# Designing a minibinder against an Ilumatobacter putative anti-sigma factor antagonist

The target is a putative anti-sigma factor antagonist from Ilumatobacter.

Target sequence: MREPSGQLDLEIVVRGEIGHPRAELRVAGEFDRLQVGRFDKAATALSEAIEQLTVDLSRTTIIDSAALGSLVRLRHALDRRGCTLRVVVATPFQETVLRVSGLFDFLGVEVGDRP

Starting minibinder: NKNKIKKVIYFLKIYKDFYKEVDNMEDDDESIKELLKISKKKTGKSVEELEELLEKGDPKKAVKLIEKLLNVVD

Predicted starting complex, target first:
């Protein structure tokens, strides 16, 4: 028996100059194994039409190993398409997850000033 | 404090689960696996030290070590 678990809110913001479209995928809540499918779907759909994707994790409360795997797969897919990935974090918890895993530089992580 | 120790334990779980998945990545991701193995070597000794500190019952040192990892520039 499977129950819905965790809450993940995804907000999409599209912007950019003519010929240089960009998108932000803002992730809030629990970014975990049960939710990575929704994230992957949204990120893939956005990546087809833009040259830069920003994944904003600043409002996440949980980031687990499946979420990290999703981010790694996303980086690889975007590289093949020539789409630049930026990942934004804001809290010490979020920053620590990415630094301890060794992914901070790999994902191009930036520390923002928003909680 | 107890909340910080729970976070350290959670970070260790994430680290171990993630790199277990890296070992199982498909062949067509081989260049990414190699880059991630380099990242693993940079953090692996610190992860072992965190585990030892928690086993010894010295949670204050474990918290201090994780806080140093946040401040490492290199």
């Amino acid at each position: 028996m499977r129950e819905p678990s965790g809450q993940l809110d995804l907000e999409i913001v599209v912007r950019g100059e003519i010929g240089h479209p960009r998108a932000e995928l803002r992730v809030a809540g629990e970014f975990d194994r049960l939710q990575v499918g929704r994230f992957d779907k949204a990120a893939t759909a956005l990546s087809e039409a833009i040259e830069q994707l920003t994944v904003d994790l600043s409002r996440t409360t949980i980031i687990d190993s499946a979420a990290l795997g999703s981010l790694v797969r996303l980086r690889h897919a975007l590289d093949r398409r020539g789409c630049t990935l930026r990942v934004v974090v804001a809290t010490p918890f979020q920053e620590t997850v990415l630094r301890v895993s060794g992914l901070f530089d790999f994902l191009g992580v930036e520390v923002g000033d928003r909680p | 404090n107890k909340n910080k120790i729970k976070k350290v334990i959670y970070f260790l779980k994430i680290y171990k689960d993630f790199y277990k998945e890296v070992d199982n990545m498909e062949d067509d991701d081989e260049s990414i696996k190699e880059l991630l193995k380099i990242s693993k070597k940079k953090t692996g000794k610190s992860v072992e030290e965190l585990e030892e500190l928690l086993e010894k019952g010295d949670p204050k040192k474990a918290v201090k070590l994780i806080e140093k990892l946040l401040n490492v520039v290199d």

All structures and outcomes described here are computed predictions, not laboratory measurements.

## The first helix and the loop beyond it

The first design makes the substitution Asp17Leu in the binder's first helix, where the aspartate only grazes the target's Ser65. Relative to the starting design, Asp17Leu seems to disfavor complex formation in the prediction. No reliable bound arrangement emerges, so the leucine's contacts are unknown. A hydrophobic side chain may be poorly suited to this polar edge of the interface.

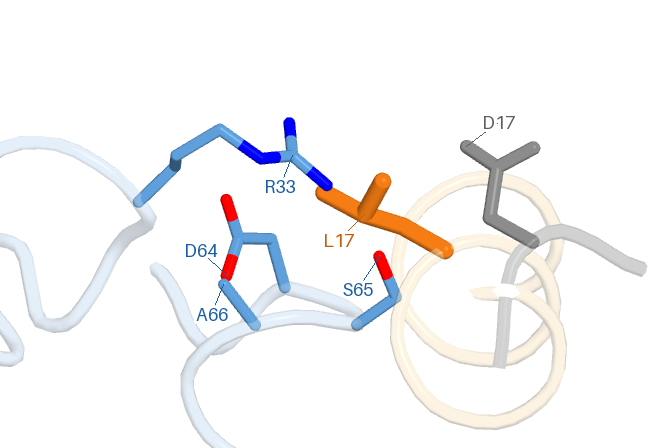
Asp17Leu overlaid on the starting pose near target Arg33, Asp64, Ser65 and Ala66, with the old side chain in gray, the new one in orange and target residues in blue. Throughout, dashed lines are the polar contacts of just the one model drawn; the text goes by what most predictions agree on, which may be fewer bonds.

Asp28Glu lengthens an acidic side chain in the following loop, where the aspartate has no stable contact with the target. It yields a binder predicted to be about equivalent to the starting design. Glutamate finds no partner either, as might be expected of a conservative change away from the interface.

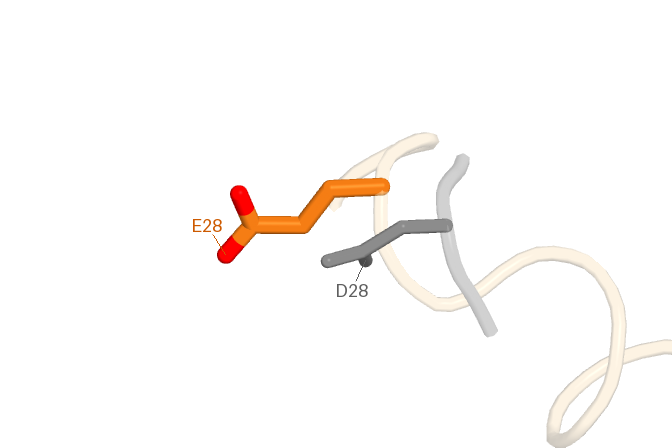
Asp28Glu, with no target residue near enough to be drawn.

## The hydrophobic face and its flanks

The next design combines Phe11His, Phe18Glu and Ile66Glu. In the first helix, Phe11 rests on the target's Phe93, Thr96 and Val97, and Phe18 on its Leu68, Gly69, Val72 and Leu103. Ile66, in the third helix, lies against target Thr96 and Val100. There is reason to expect that these substitutions make binding much weaker, and the complex cannot be modelled with confidence. Burying polar or charged groups against a largely nonpolar surface probably costs hydration with little in return, although the loss cannot be divided among the three.

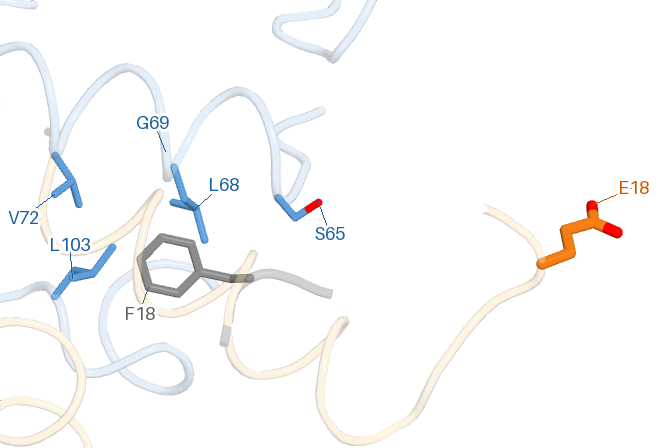
Phe18Glu overlaid on the starting pose, with target Ser65, Leu68, Gly69, Val72 and Leu103.

Ile32Leu and Ser39Asp both alter the second helix. Ile32 touches the target's His76, while Ser39 sits against target Gly102 and hydrogen-bonds to its backbone. Relative to the starting design, the pair is predicted to disfavor complex formation, and no dependable pose results. Aspartate cannot donate a hydrogen bond as serine can, and it brings a charge close to the target's backbone, but this design alone cannot separate the two substitutions.

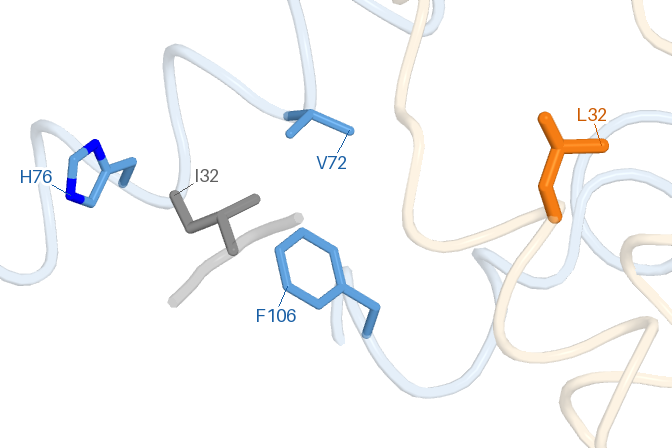
Ile32Leu overlaid on the starting pose, with target Val72, His76 and Phe106.

Ile66Arg changes only the third-helix residue that meets target Thr96 and Val100. Applied to the starting design, it yields a far looser binder in the prediction, with no trustworthy placement on the target. A long, charged side chain probably fits badly where a compact one lay against the target's helix.

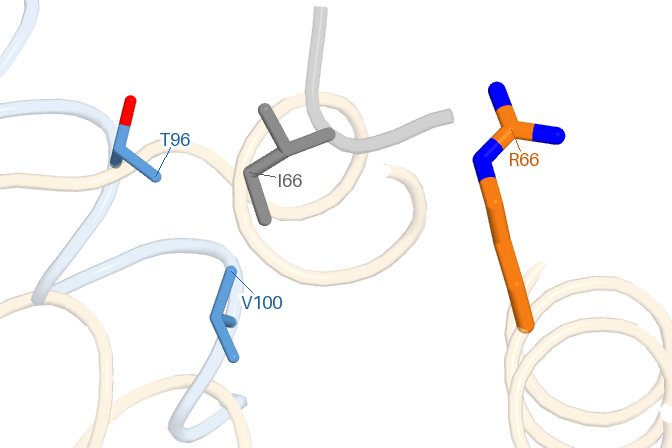
Ile66Arg overlaid on the starting pose, with target Thr96 and Val100.

Tyr15Met replaces a first-helix ring that leans on the target's Val100. The expectation is that binding becomes neither stronger nor weaker. Methionine reaches both Val100 and Ser101 of the target. Elsewhere, binder Met25 gains target Val72 and binder Ser39 hydrogen-bonds to the Ser101 backbone, while binder Tyr19 loses its hold on Ser101. These shifts seem to balance, and the starting sequence remains the best design so far.

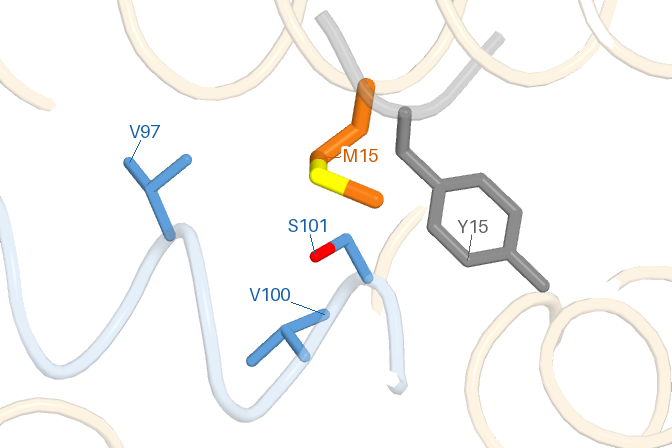
Tyr15Met, with target Val97, Val100 and Ser101.

## The second helix and neighboring contacts

Leu35Glu places an acid in the second helix, where leucine packs against the target's Phe106. Relative to the starting design, it seems to favor complex formation in the model. Glutamate keeps the Phe106 contact and forms a salt bridge with target Arg75, while binder Leu36 also comes to touch Phe106. The position appears to be a border, where the side chain's methylene groups can lie on a ring while its tip reaches polar surroundings. Leu35Glu is carried forward.

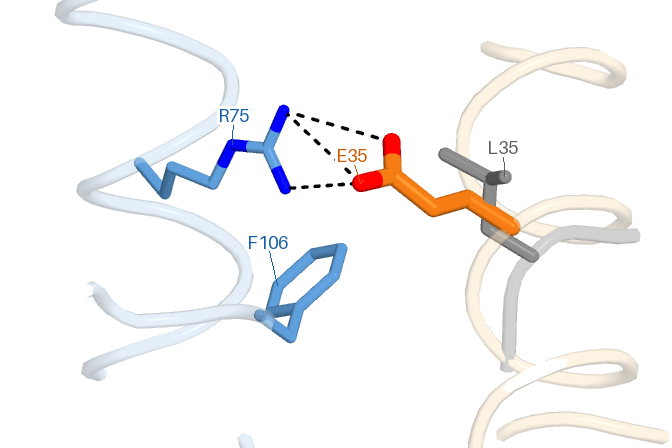
Leu35Glu, with target Arg75 and Phe106.

Glu21Asp and Ile66Thr are then tried together. Glu21, in the first helix, pairs with target Arg33 in the starting model but has no steady partner in the best design so far, where Ile66 rests on target Thr96. The result is a binder of roughly equivalent predicted affinity, and neither substitution is kept. Asp21 brushes target Ser65, and Thr66 only just reaches Thr96. Threonine is uncharged and branched like isoleucine, which may explain why it is tolerated where arginine is not.

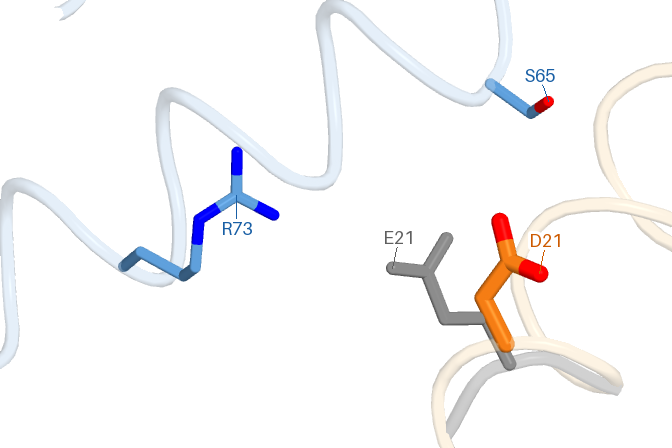
Glu21Asp, with target Ser65 and Arg73.

Ile32Leu now returns on its own. In the best design so far, Ile32 contacts the target's Val72, His76 and Phe106. There is reason to expect that the substitution makes binding stronger. Leucine keeps His76 and Phe106 and, in this model, meets target Arg73 in place of Val72. Its different branching may fit this surface better, and leucine also favors helix formation more than isoleucine does. The result points to Ser39Asp as the problem in the earlier pair, although that design also lacked Glu35. Leu32 is kept.

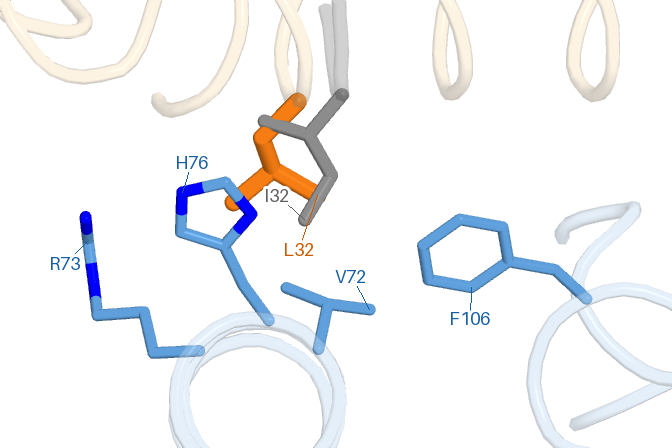
Ile32Leu, with target Val72, Arg73, His76 and Phe106.

The following design joins Phe18Asp, Ser39Thr and Ile66Ser. Phe18 covers target Leu68, Gly69, Val72 and Leu103, Ser39 now lightly touches target Gly102 and Phe106, and Ile66 meets target Thr96. Relative to the best design so far, the combination is predicted to disfavor complex formation strongly, leaving no convincing bound structure. Exchanging the ring at position 18 for a short acid on a hydrophobic patch is the likeliest cause, but the other substitutions may contribute.

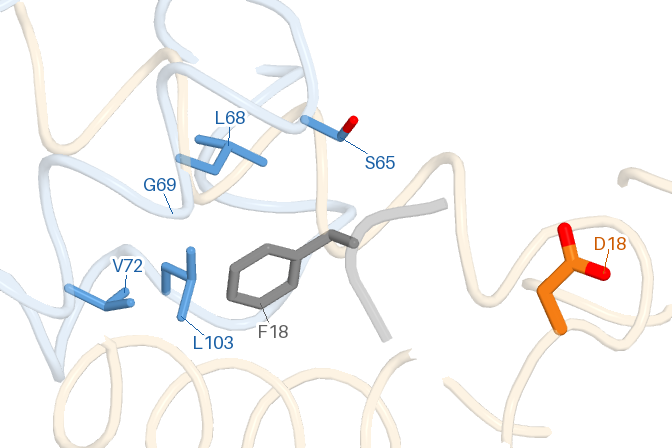
Phe18Asp overlaid on the earlier design's pose, with target Ser65, Leu68, Gly69, Val72 and Leu103.

Lys7Asn and Ser39Ile act on different helices. Lys7, early in the first, makes no lasting target contact, and Ser39 only skims target Gly102 and Phe106. Together they yield a binder predicted to be tighter. Asn7 settles against target Phe93, and Ile39 packs on both Gly102 and Phe106. Glycine has no side chain, so it may leave room that isoleucine fills better than serine. Binder Phe11 also gains target Val100, while binder Lys42 loses a salt bridge to target Asp105 and binder Thr43 a hydrogen bond to the Val100 backbone. Added packing may outweigh these polar losses. The credit belongs to the pair, and both are carried forward.

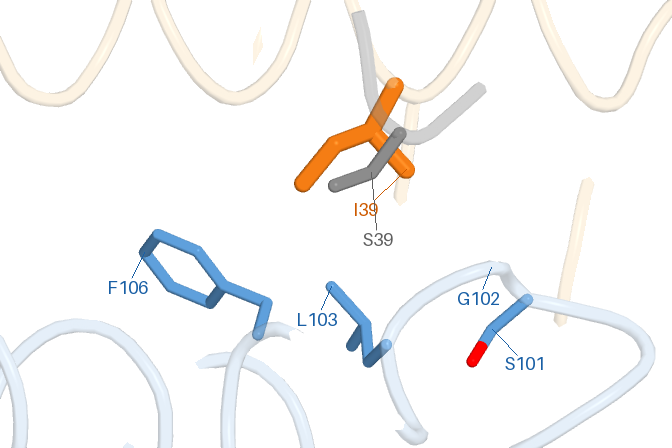
Ser39Ile, with target Ser101, Gly102, Leu103 and Phe106.

## The rim and positions outside the interface

Asp17Gln revisits the first-helix residue that grazes target Ser65. Binding is expected to be neither stronger nor weaker, and the substitution is not kept. Glutamine makes the same glancing contact. Taken with Asp17Leu, this suggests that the position prefers a polar side chain but does not need a negative charge.

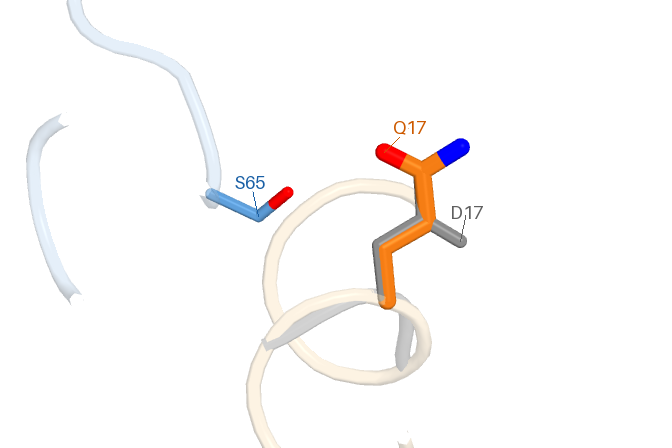
Asp17Gln, with target Ser65.

Ser46Ile in the binder's second helix is combined with Val72Ser and Val73Pro in its C-terminal tail. None of the original residues has a steady target contact. Relative to the best design so far, the set seems to favor complex formation in the prediction. The new residues make no steady contact either, though binder Ile39 gains target Leu103, binder Thr43 gains target Gly102, and binder Tyr15 loses packing against target Ser101. The contacts do not clearly explain the improvement, which may come indirectly through the binder's own structure. All three substitutions are retained.

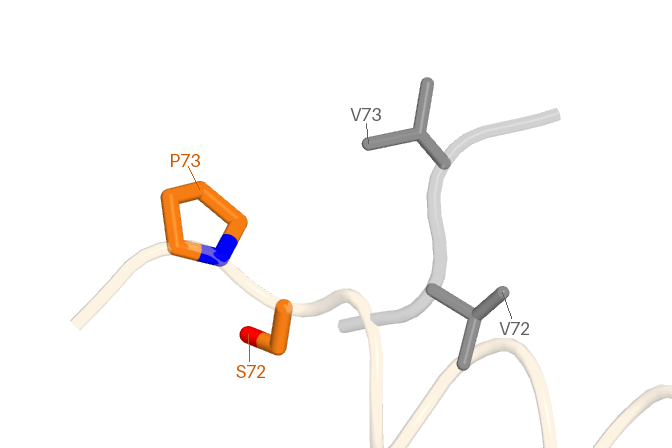
Val73Pro and Val72Ser, with the earlier binder overlaid on the new pose and no target residue near enough to be drawn.

## The binding face of the first helix

Tyr15Pro and Phe18Tyr lie about a helical turn apart. Tyr15 is in light contact with target Val100 and Ser101, and Phe18 occupies the patch formed by target Leu68, Gly69, Val72 and Leu103. The pair yields a much looser binder by prediction. Pro15 packs on Val100, while Tyr18 keeps Leu68 and Leu103 but trades Gly69 and Val72 for target Ser65 and Ser101. Binder Tyr19 loses its hydrogen bond to the Ser101 backbone, and binder Phe11 loses Val100. Proline may distort the helix, and the added hydroxyl may push the ring off its nonpolar seat. Either could account for the loss.

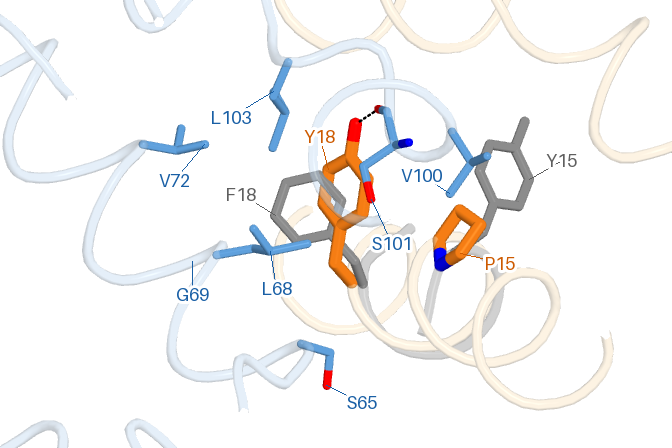
Phe18Tyr and Tyr15Pro, with target Ser65, Leu68, Gly69, Val72, Val100, Ser101 and Leu103.

Ile14Tyr enlarges a residue that sits against the target's Asp64, Ser65 and Leu68. There is reason to expect that it makes binding weaker. Tyrosine contacts target Ile63 and Asp64 and gives up Ser65 and Leu68. Binder Tyr10, one turn away, loses both its hydrogen bond to the Ile63 backbone and its packing on target Phe93. The larger ring probably crowds out this neighbor.

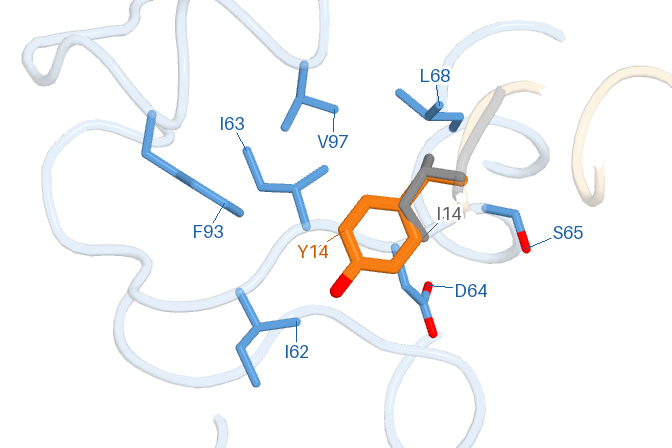
Ile14Tyr, with target Ile62, Ile63, Asp64, Ser65, Leu68, Phe93 and Val97.

Phe11Val, Glu35Gln and Leu70Ile change one position in each helix. Phe11 packs on target Phe93, Thr96, Val97 and Val100, Glu35 on target Phe106, and Leu70 on target Pro92, Glu95 and Thr96. Relative to the best design so far, they seem to leave predicted complex formation unaffected, and they are not adopted. Val11 keeps the partners of the ring it replaces, Gln35 lightly touches target His76 and Phe106, and Ile70 loses Thr96. Binder Ile14 gains target Val97, perhaps compensating for the smaller residue at 11. Glu35 already lacks its Arg75 salt bridge in the best design so far, so its charge may matter less than it first appeared to.

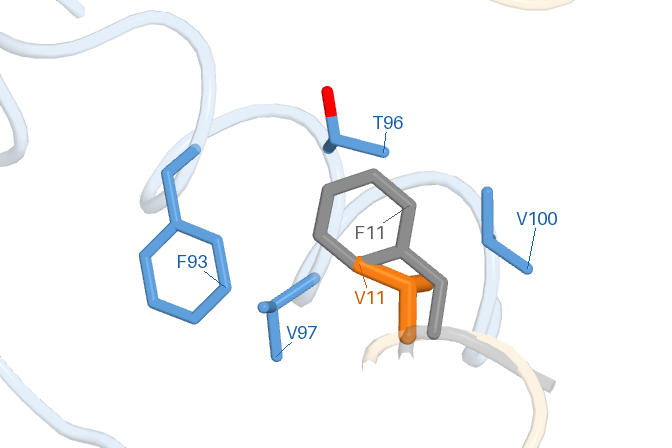
Phe11Val, with target Phe93, Thr96, Val97 and Val100.

Asn7Tyr and Phe11Tyr put tyrosines on successive turns. Asn7 touches target Phe93, and Phe11 spans target Phe93, Thr96, Val97 and Val100. They yield a binder predicted to be equivalent to the best design so far, and neither is kept. Each tyrosine has the same partners as its predecessor, suggesting that this end of the interface accepts extra bulk without rewarding it.

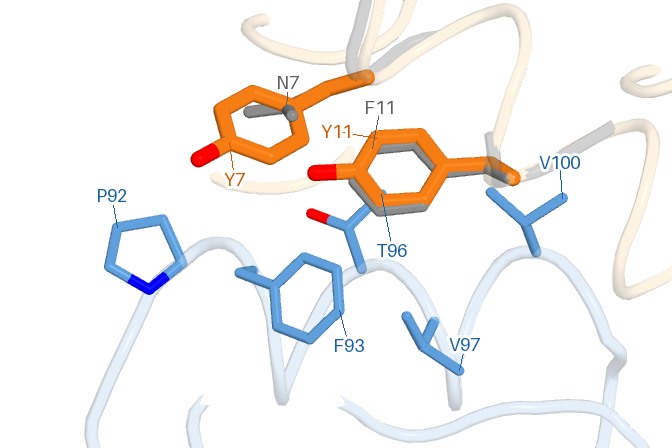
Phe11Tyr and Asn7Tyr, with target Pro92, Phe93, Thr96, Val97 and Val100.

## The assembled interface

The best design overall carries Lys7Asn, Ile32Leu, Leu35Glu, Ser39Ile, Ser46Ile, Val72Ser and Val73Pro. It is predicted to bind far better than the starting design, and its interface is modelled with confidence.

Final sequence: NKNKIKNVIYFLKIYKDFYKEVDNMEDDDESLKEELKIIKKKTGKIVEELEELLEKGDPKKAVKLIEKLLNSPD

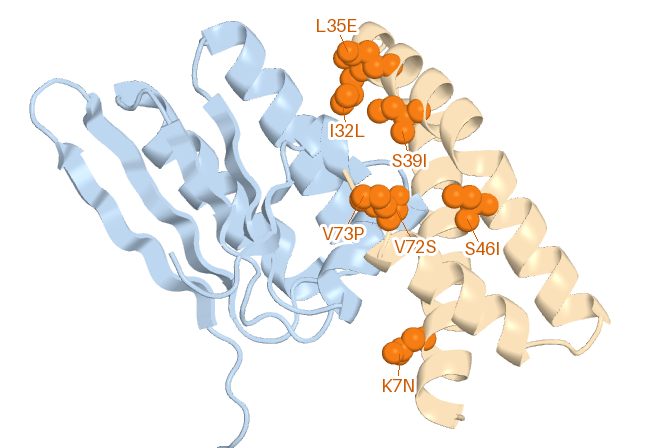
The whole final complex, with the target in pale blue, the binder in pale orange and the side chains that differ from the start as orange spheres.

The predictions favor a largely hydrophobic first-helix face. Binder Phe18 covers target Leu68, Gly69, Val72 and Leu103, and compact Ile14 lies beside it on Leu68. Position 11 accepts phenylalanine, valine or tyrosine against target Phe93, Thr96, Val97 and Val100, at least in the combinations tried. Around this core, binder Tyr10 and Tyr19 hydrogen-bond to the backbones of target Ile63 and Ser101, and binder Glu21 meets target Arg33 and Ser65 in the final model.

In the second helix, the predictions favor aliphatic side chains around target Phe106: leucine at 32, which also reaches target Arg73 and His76, the original Leu36, and isoleucine at 39 over target Gly102 and Leu103. The bordering position 35 suits glutamate and appears to tolerate glutamine. In the third helix, a compact, uncharged residue at 66 and an aliphatic one at 70 suit the target surface around Thr96.

The clearest substitutions to avoid, each predicted to weaken binding on its own, are arginine at 66, tyrosine at 14 and leucine at the polar rim position 17. Acids at 18 or 39, tyrosine at 18 and proline at 15 are also suspect, although each is seen only alongside other changes.